# Reading a Binder Interface: Worked Problems on a Peptidyl-Prolyl Isomerase

## The problem this site poses

The target is a peptidyl-prolyl cis-trans isomerase from *Chitinophaga caeni*, one of the enzymes that speed the flipping of peptide bonds before proline. The site combines three kinds of surface. One is a pocket lined with aromatic and aliphatic side chains (F86, F107, W119, F142, I147) beside the polar N98. Another is a nonpolar helix near the target's N-terminus. The third is a set of charged residues, among them K4, R5, R110 and D114. A binder must offer each region a suitable side chain without burying polar groups unsatisfied.

Target sequence: MGMKRFVYLLLTVCLCATACKKEESGLYDSPAQASDYEAEIKAYIAKHDIKDVERDPSGIYYKIINPGTGQDAEVIGPDDIPTINFTLTSLDGEKVLNSSNGIPTNFNGRPLKDHIAGWQLGLRKIKKGGIIWLFIPPQYAFGDAGISGLVPANTALFSELKLIDF

The starting binder is a 78-residue protein with three helices. Helix 3 runs past the pocket, while helices 1 and 2 lie mostly near the target's N-terminal helix.

Starting binder: NQQEILQALKKPIFKFSIQELEELEKDLQQMIKKYEKKLKKAKNDKEKEEKIKKIIKILSEIDEYVFFLLIHKKQQQQ

Predicted starting complex, target first:
């Protein structure tokens, strides 16, 4: 069986099981996990002498580099489709894991509500043209699973986001 | 065990070519749009609405993985 056909069969099975079963939630719902990474985030901020970093009640740390001023001065909503430039850097080892490399992307029309929670929170703190730095515990990013081959499991992230348009 | 199956999908997807990933990403976008239409038709049935939302969340997670992987692989060929 070809790898492509096998993947589509597994995806179909996963979706059918979800449709036939009562839903369960809680994939990334662990407040105690956020506190496990706060010391690492603070150490990263201190190591790089980053001033004026704010803390969201979620445990995500952020710094607004440019608040943006969009014509309407509106905050992006959950159904809006952000076009961004982004970087993802691990706090441990400080490796750039992924980046748009200055080429704006809207992730083929992905609405804000479908992005990782750290990005949802961050983009709502700035306006069009804004730039924000985010220091994200893994439960608000890629969690225990990570992204195989790209983002290790349980990795706290630094992410710079520029909100080009929405 | 749905989460285990979802994570198991990522290993073979990681091995896909750029062309195969682009095809998969388009298929995922089409599936998401199909279930979003079904979600609108399921108003006033909370149990069905929640099942459809879960399906959309799963598809969106895989689609995001595929998109980050596409960016990664395209950069490796530079």
């Amino acid at each position: 069986m070809g790898m492509k056909r096998f993947v589509y069969l597994l995806l179909t099975v996963c979706l059918c099981a979800t449709a036939c079963k009562k839903e369960e939630s809680g994939l990334y719902d662990s407040p105690a996990q956020a506190s496990d990474y706060e010391a690492e985030i603070k150490a990263y901020i201190a190591k790089h002498d980053i001033k004026d970093v704010e803390r969201d009640p979620s445990g995500i740390y952020y710094k607004i580099i440019n608040p943006g001023t969009g014509q309407d001065a509106e905050v992006i909503g959950p159904d809006d489709i952000p076009t961004i430039n982004f970087t993802l850097t691990s706090l441990d080892g400080e490796k750039v894991l992924n980046s748009s490399n200055g080429i704006p992307t809207n992730f083929n029309g992905r609405p804000l509500k479908d992005h990782i929670a750290g990005w949802q929170l961050g983009l709502r703190k700035i306006k069009k043209g804004g730039i924000i730095w985010l220091f994200i515990p893994p439960q608000y990013a890629f969690g225990d699973a990570g992204i195989s081959g790209l983002v290790p499991a349980n990795t706290a992230l630094f992410s710079e986001l520029k909100l080009i348009d929405f | 065990n749905q989460q285990e199956i979802l994570q198991a999908l990522k290993k073979p997807i990681f091995k896909f070519s750029i062309q195969e990933l682009e095809e998969l990403e388009k298929d995922l976008q089409q599936m998401i749009k199909k279930y979003e239409k079904k979600l609108k038709k399921a108003k006033n049935d909370k149990e069905k609405e929640e099942k459809i939302k879960k399906i959309i969340k799963i598809l969106s997670e895989i689609d995001e993985y595929v998109f980050f992987l596409l960016i990664h692989k395209k950069q490796q060929q530079q």

Every structure and binding effect here is calculated, and only experiments could confirm it. "The template" means the best design so far, with which each variant is compared.

## The aromatic pocket and the N-terminal helix

Binder F68, on helix 3, sits in the pocket against target F86, L88, N98, F107, W119, F142 and I147, and its backbone hydrogen-bonds to N98. Binder H72, further along the helix, rests on target L150. Predict the direction in which F68→H + H72→Y shifts affinity for the target.

Prediction: upward; affinity likely rises, and by a large margin. H68 keeps F86, F107, F142, I147 and the backbone hydrogen bond, gives up L88 and W119, and adds a side-chain hydrogen bond to N98. Y72 stays on L150. A likely reason is that histidine is aromatic yet polar enough to bond with N98, though the two mutations are not separated. Both enter the template.

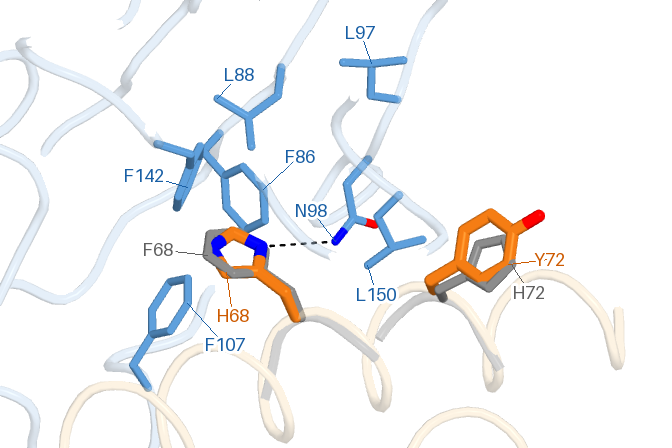
F68→H + H72→Y near target F86, N98, F107, F142 and L150, with the old side chains gray, the new ones orange and the target's residues blue. In every panel, a dashed line is a polar contact in that particular model; the description keeps to bonds found in a majority of the models.

Binder M31, on helix 2, touches target L11. Binder E61, on helix 3, has no steady contact with the target. Does the M31→L + E61→T variant outperform the template at binding?

Prediction: yes, it likely outperforms the template. L31 now meets target V7 as well as L11, and T61 still touches nothing steadily. Leucine suits a nonpolar surface, which may account for the gain, but the share due to E61→T is unknown. Both mutations are carried forward.

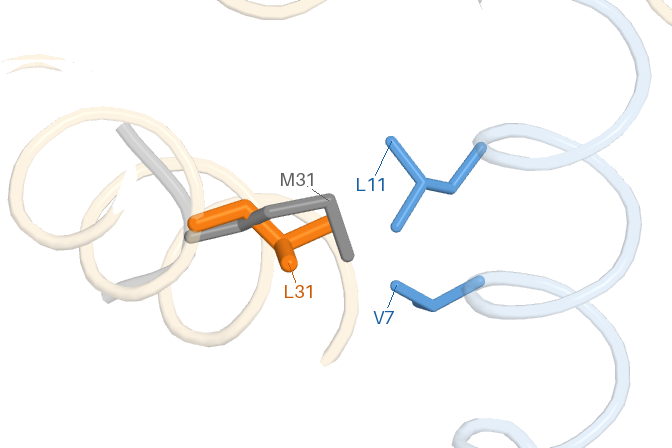
M31→L beside target V7 and L11.

Binder F67 lies against target F107 and N108. Its neighbor H68 holds the pocket contacts and the hydrogen bonds to N98 described above. Does F67→M + H68→Y impair binding of this binder to the target?

Prediction: yes, binding is impaired, and severely. The model no longer settles on a pose that can be trusted, so there are no new contacts to interpret. Tyrosine is larger than histidine and may fit the pocket poorly, but the methionine could equally be at fault. The template keeps F67 and H68.

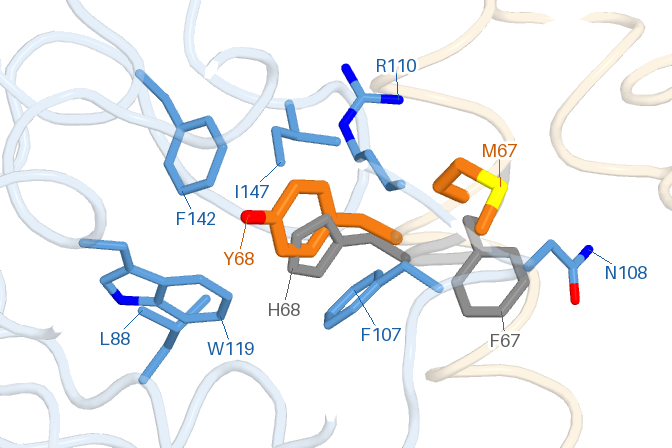
H68→Y + F67→M, with target L88, F107, N108, F142 and I147 among the residues drawn.

Binder I5, on helix 1, makes only marginal contact with target V13. Predict the direction in which I5→T shifts affinity for the target.

Prediction: upward; affinity likely rises. T5 touches target G2, while elsewhere binder F14 gains S148 and binder D27 loses V7. With so little nonpolar contact to give up, the site may simply tolerate a smaller, more polar residue well. T5 joins the template.

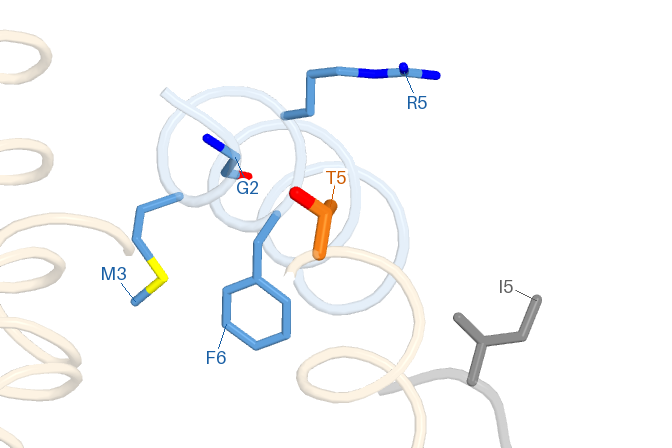
I5→T near target G2, M3, R5 and F6, with the old binder laid onto the new pose.

## Around F107, L150 and R110

Position 67 comes up again, this time alone. Binder F67 still lies against target F107 and N108. Does the F67→Y variant outperform the template at binding?

Prediction: no, it likely underperforms. Y67 keeps both neighbors and even gains contact and a hydrogen bond with target T105. Elsewhere, T5 loses G2 and F14 loses S148, while binder L6 and L9 pick up V13. The added hydroxyl may cost more to bury than its new bond returns, though the contacts alone do not show this. F67 stays.

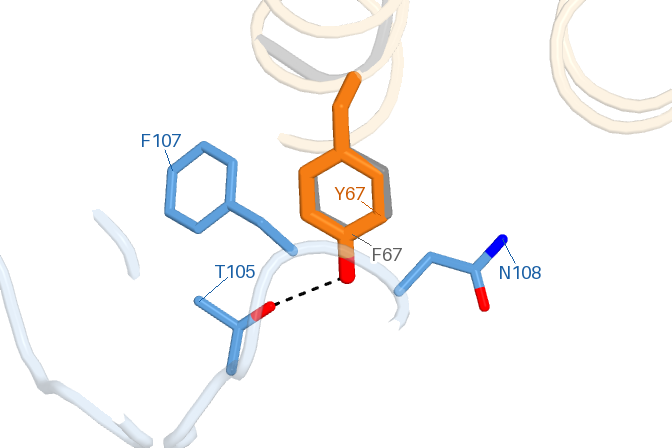
F67→Y beside target T105, F107 and N108.

Binder T5 touches target G2, and binder Y72 rests on L150. Does T5→I + Y72→H impair binding of this binder to the target?

Prediction: yes, binding is likely impaired. I5 turns to target V13, H72 remains on L150, and F14 loses S148. The result agrees with the earlier single mutation, which favored threonine at position 5. Whether histidine at 72 adds to the loss cannot be told. T5 and Y72 stay.

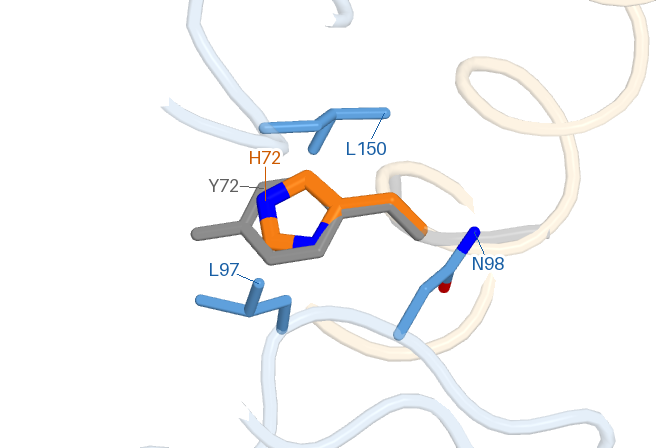
Y72→H near target L97, N98 and L150.

Binder E64, on helix 3, contacts target R110 and forms a salt bridge with it. Binder I71, nearer the end of that helix, touches F86 and F107. Predict the direction in which E64→H + I71→F shifts affinity for the target.

Prediction: downward; affinity likely drops, and by a large margin. H64 meets F107, R110 and H115, while F71 meets F86, S100 and T105 but loses F107. The whole pose shifts, costing T5 its contact with G2. Phenylalanine may be too bulky at position 71, but the paired mutation leaves this open. E64 and I71 remain.

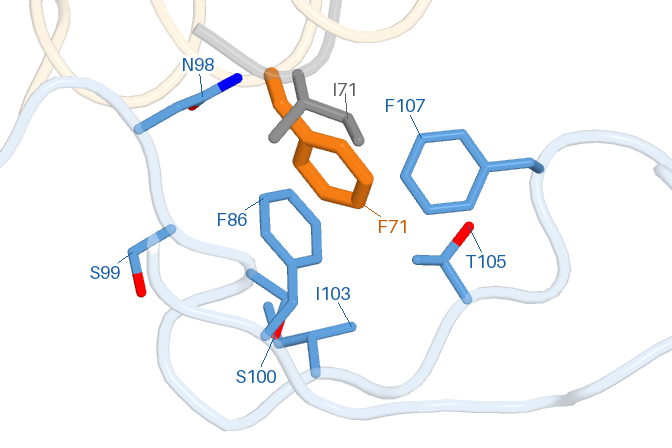
I71→F near target F86, S100, T105 and F107.

Binder Y65, on helix 3, touches target F142 and I147, and its side chain hydrogen-bonds to the backbone of G146. Binder F67 is still against F107 and N108. Does the Y65→H + F67→I variant outperform the template at binding?

Prediction: yes, it likely outperforms the template. H65 keeps only I147, I67 keeps both F107 and N108, and the pose shifts, with T5 losing G2. The contact list is shorter, so it does not explain the gain. Perhaps the less bulky isoleucine fits better beside F107. Both mutations enter the template.

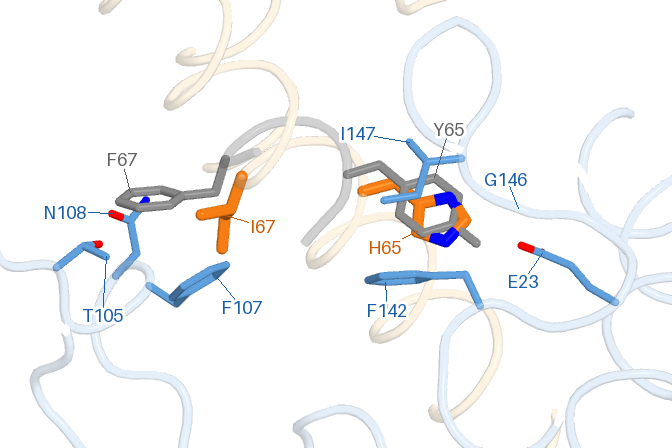
Y65→H + F67→I near target F107, N108, F142, G146 and I147.

## Charged patches and helix faces

Binder I58, on helix 3, touches target C20. Binder D63, on the same helix, forms a salt bridge with R110. Does I58→L + D63→Q impair binding of this binder to the target?

Prediction: no; binding is likely left about as it was. L58 finds no steady partner and Q63 only grazes R110. One inference is that binder E64, which also pairs with R110 in the template, makes the D63 salt bridge partly redundant. The template is unchanged.

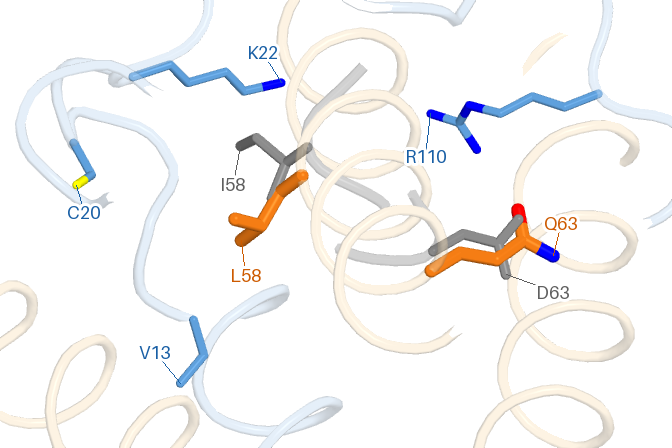
I58→L + D63→Q near target V13, C20, K22 and R110.

Binder E64 contacts target R110 and forms a salt bridge with it, while I67 covers F107 and N108. Predict the direction in which E64→F + I67→V shifts affinity for the target.

Prediction: downward; affinity likely drops. F64 gathers F107, R110, I116 and F142, yet V67 keeps only F107. Valine is smaller than isoleucine, and its lost contact with N108 may be part of the cost, but the effect of F64 cannot be separated. E64 and I67 stay.

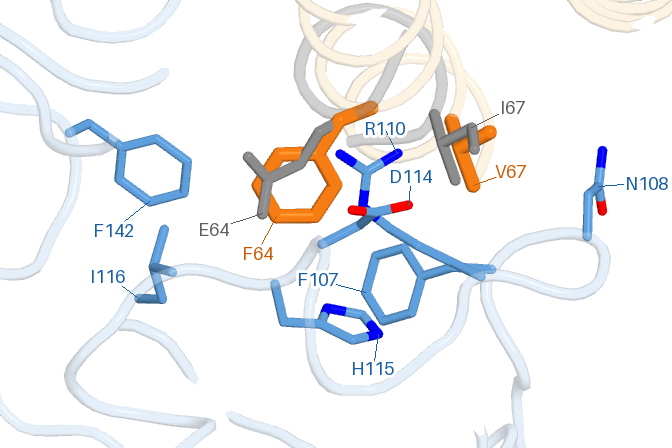
E64→F + I67→V, with target F107, N108, R110, I116 and F142 among the residues drawn.

Binder E36, on helix 2, has no steady contact with the target. Does the E36→R variant outperform the template at binding?

Prediction: no, they likely perform alike. R36 forms a new salt bridge with target D114. Such a bond can add little when both charges must give up water to form it, which may be the case here. E36 stays.

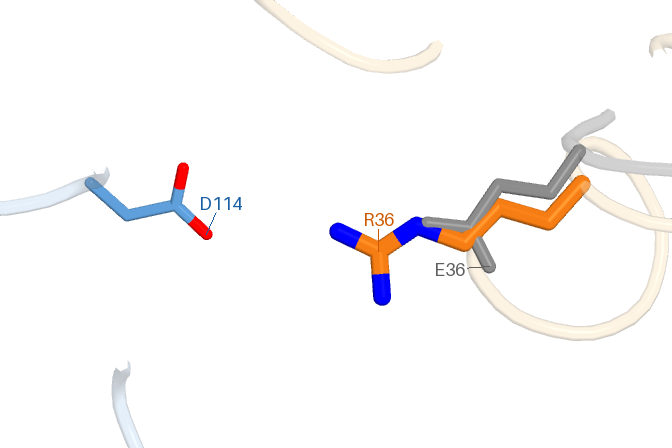
E36→R beside target D114.

Binder Q29, on helix 2, only just reaches target N108. Does Q29→R impair binding of this binder to the target?

Prediction: no; binding is likely left intact. R29 has the same fleeting contact with N108. The added positive charge meets no acidic partner, so little is lost or gained. Q29 stays.

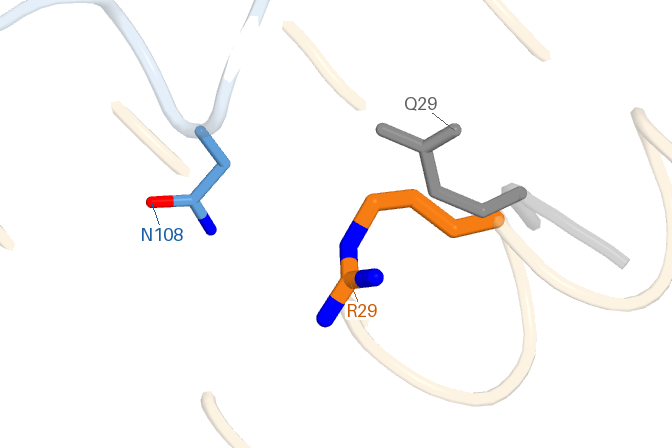
Q29→R beside target N108.

Binder I62, on helix 3, touches target C16. Predict the direction in which I62→M shifts affinity for the target.

Prediction: neither direction; affinity likely stays about the same. M62 has no steady contact. Both side chains are nonpolar, and the single contact with C16 seems to contribute little. I62 stays.

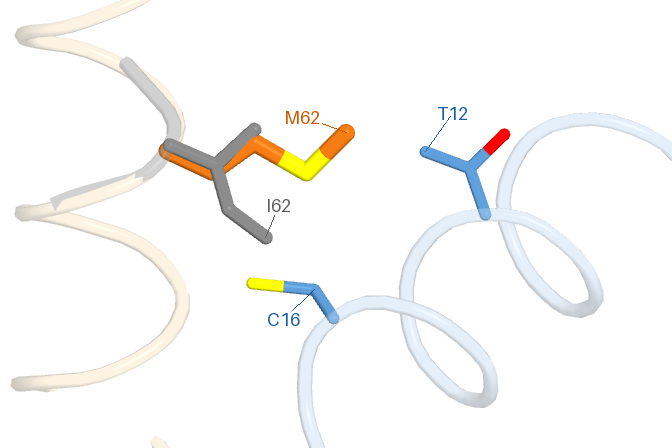
I62→M near target T12 and C16.

Binder E4, on helix 1, has no steady contact with the target, while binder L9, on the same helix, touches target L11. Does the E4→D + L9→I variant outperform the template at binding?

Prediction: no, they likely perform alike. Neither D4 nor I9 has a steady partner. Both mutations are conservative, one keeping the negative charge and the other the nonpolar character, which may be why so little changes. E4 and L9 stay.

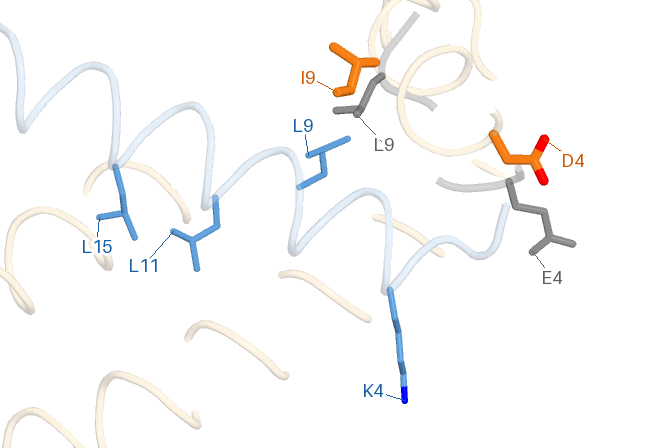
L9→I + E4→D near target K4, L9, L11 and L15.

## Salt bridges, the pocket and N108

Binder D27, on helix 2, forms a salt bridge with target R5 and touches target L9. Binder E64 contacts R110 and pairs with it. Does D27→A + E64→Q impair binding of this binder to the target?

Prediction: no; binding is likely left about as it was. A27 turns to target V7, and Q64 stays beside R110 without the salt bridge. The pose shifts, bringing binder L28 to L11, I55 to L15 and I58 to T18. These added contacts may offset the lost charge pairs. D27 and E64 stay.

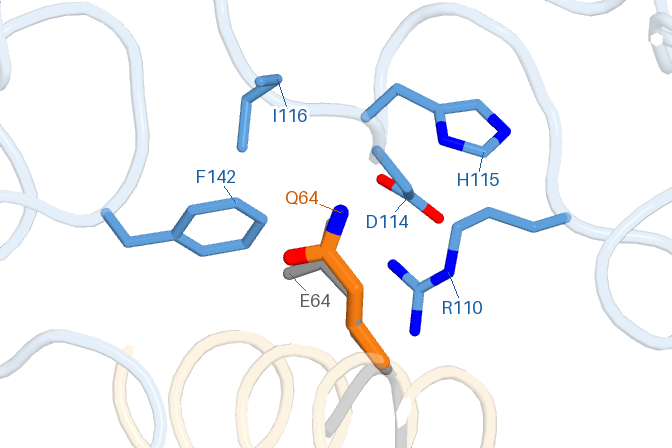
E64→Q near target R110, D114, H115, I116 and F142.

Binder I67 covers target F107 and N108. Binder H68 touches F86, F107, F142 and I147, with backbone and side-chain hydrogen bonds to N98. Predict the direction in which I67→F + H68→F shifts affinity for the target.

Prediction: downward; affinity likely drops. F67 keeps both its neighbors. F68 adds L88 and W119 and keeps the backbone bond, but its side chain cannot hydrogen-bond to N98. That loss may outweigh the extra nonpolar contact, though F67 could share the blame. I67 and H68 stay.

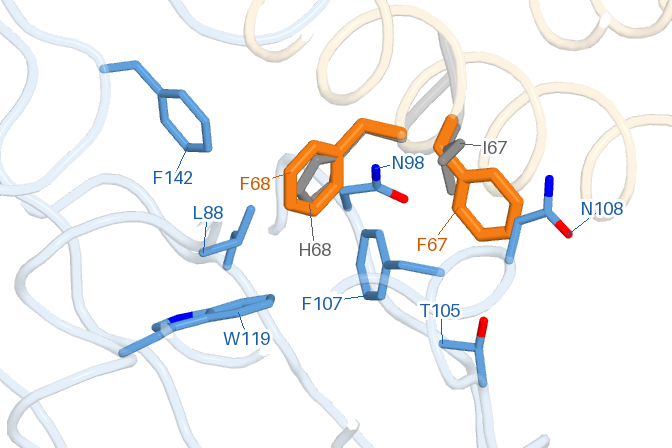
H68→F + I67→F, with target L88, N98, F107, N108, W119 and F142 among the residues drawn.

Binder E25, on helix 2, touches target N108 and hydrogen-bonds to it. Does the E25→T variant outperform the template at binding?

Prediction: no, it likely underperforms. T25 hardly meets N108, although binder Q29 gains a hydrogen bond to that residue's backbone and binder L9 gains target L10. Threonine is shorter than glutamate, and the lost side-chain bond is the likely cost. E25 stays.

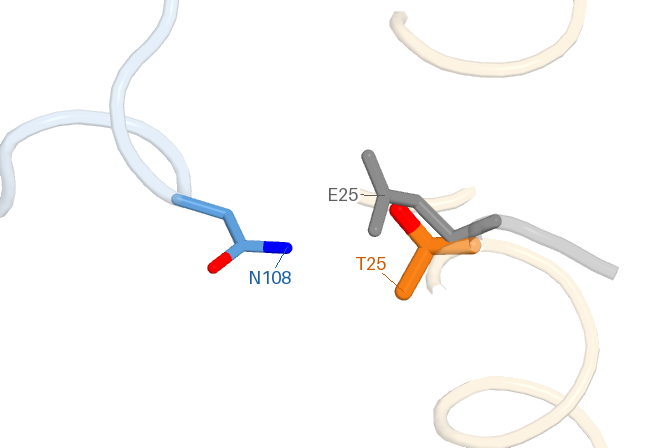
E25→T beside target N108.

## The best design

The best design overall is the template formed when Y65→H + F67→I was added. It carries I5→T, M31→L, E61→T, Y65→H, F67→I, F68→H and H72→Y, and is predicted to bind far better than the starting binder.

Best design: NQQETLQALKKPIFKFSIQELEELEKDLQQLIKKYEKKLKKAKNDKEKEEKIKKIIKILSTIDEHVIHLLIYKKQQQQ

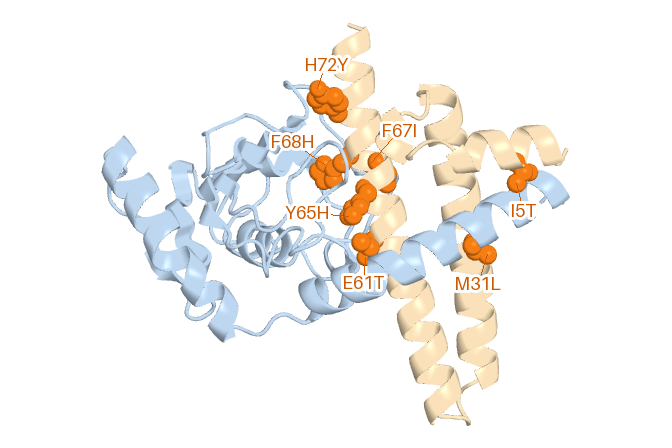
The whole final complex, with the target pale blue, the binder pale orange and the side chains that differ from the start shown as orange spheres.

## What this target wants from a binder

The predictions favor a helix 3 that fills the pocket without being purely greasy. Position 68 wants an aromatic side chain that can also hydrogen-bond to N98. Histidine is favored over phenylalanine in both comparisons, and tyrosine fared badly, though each test included a second mutation.

Position 67 wants a nonpolar side chain against F107 and N108. Isoleucine is the best found, and tyrosine is the clearest one to avoid, since it was tested alone. The cases against phenylalanine, methionine and valine are weaker because other changes came with them. Position 71 suits isoleucine, with a bulky ring there a suspected risk. Position 72 can rest tyrosine on L150, but its own contribution was never isolated.

On helix 2, position 25 wants a side chain long and polar enough to bond with N108. Glutamate does this, and the shorter threonine is predicted to weaken binding. Leucine at 31 suits the nonpolar helix near V7 and L11, and on helix 1 threonine is favored over isoleucine at 5.

Acidic residues at 63 and 64 match R110, but the predictions do not make either salt bridge essential by itself. Positions 29, 36 and 62 tolerated the changes tried, so a new contact there, even a salt bridge, should not be assumed to help. The broader lesson is to judge a mutation by the chemistry it satisfies or leaves unsatisfied, since longer contact lists did not reliably go with better predicted binding.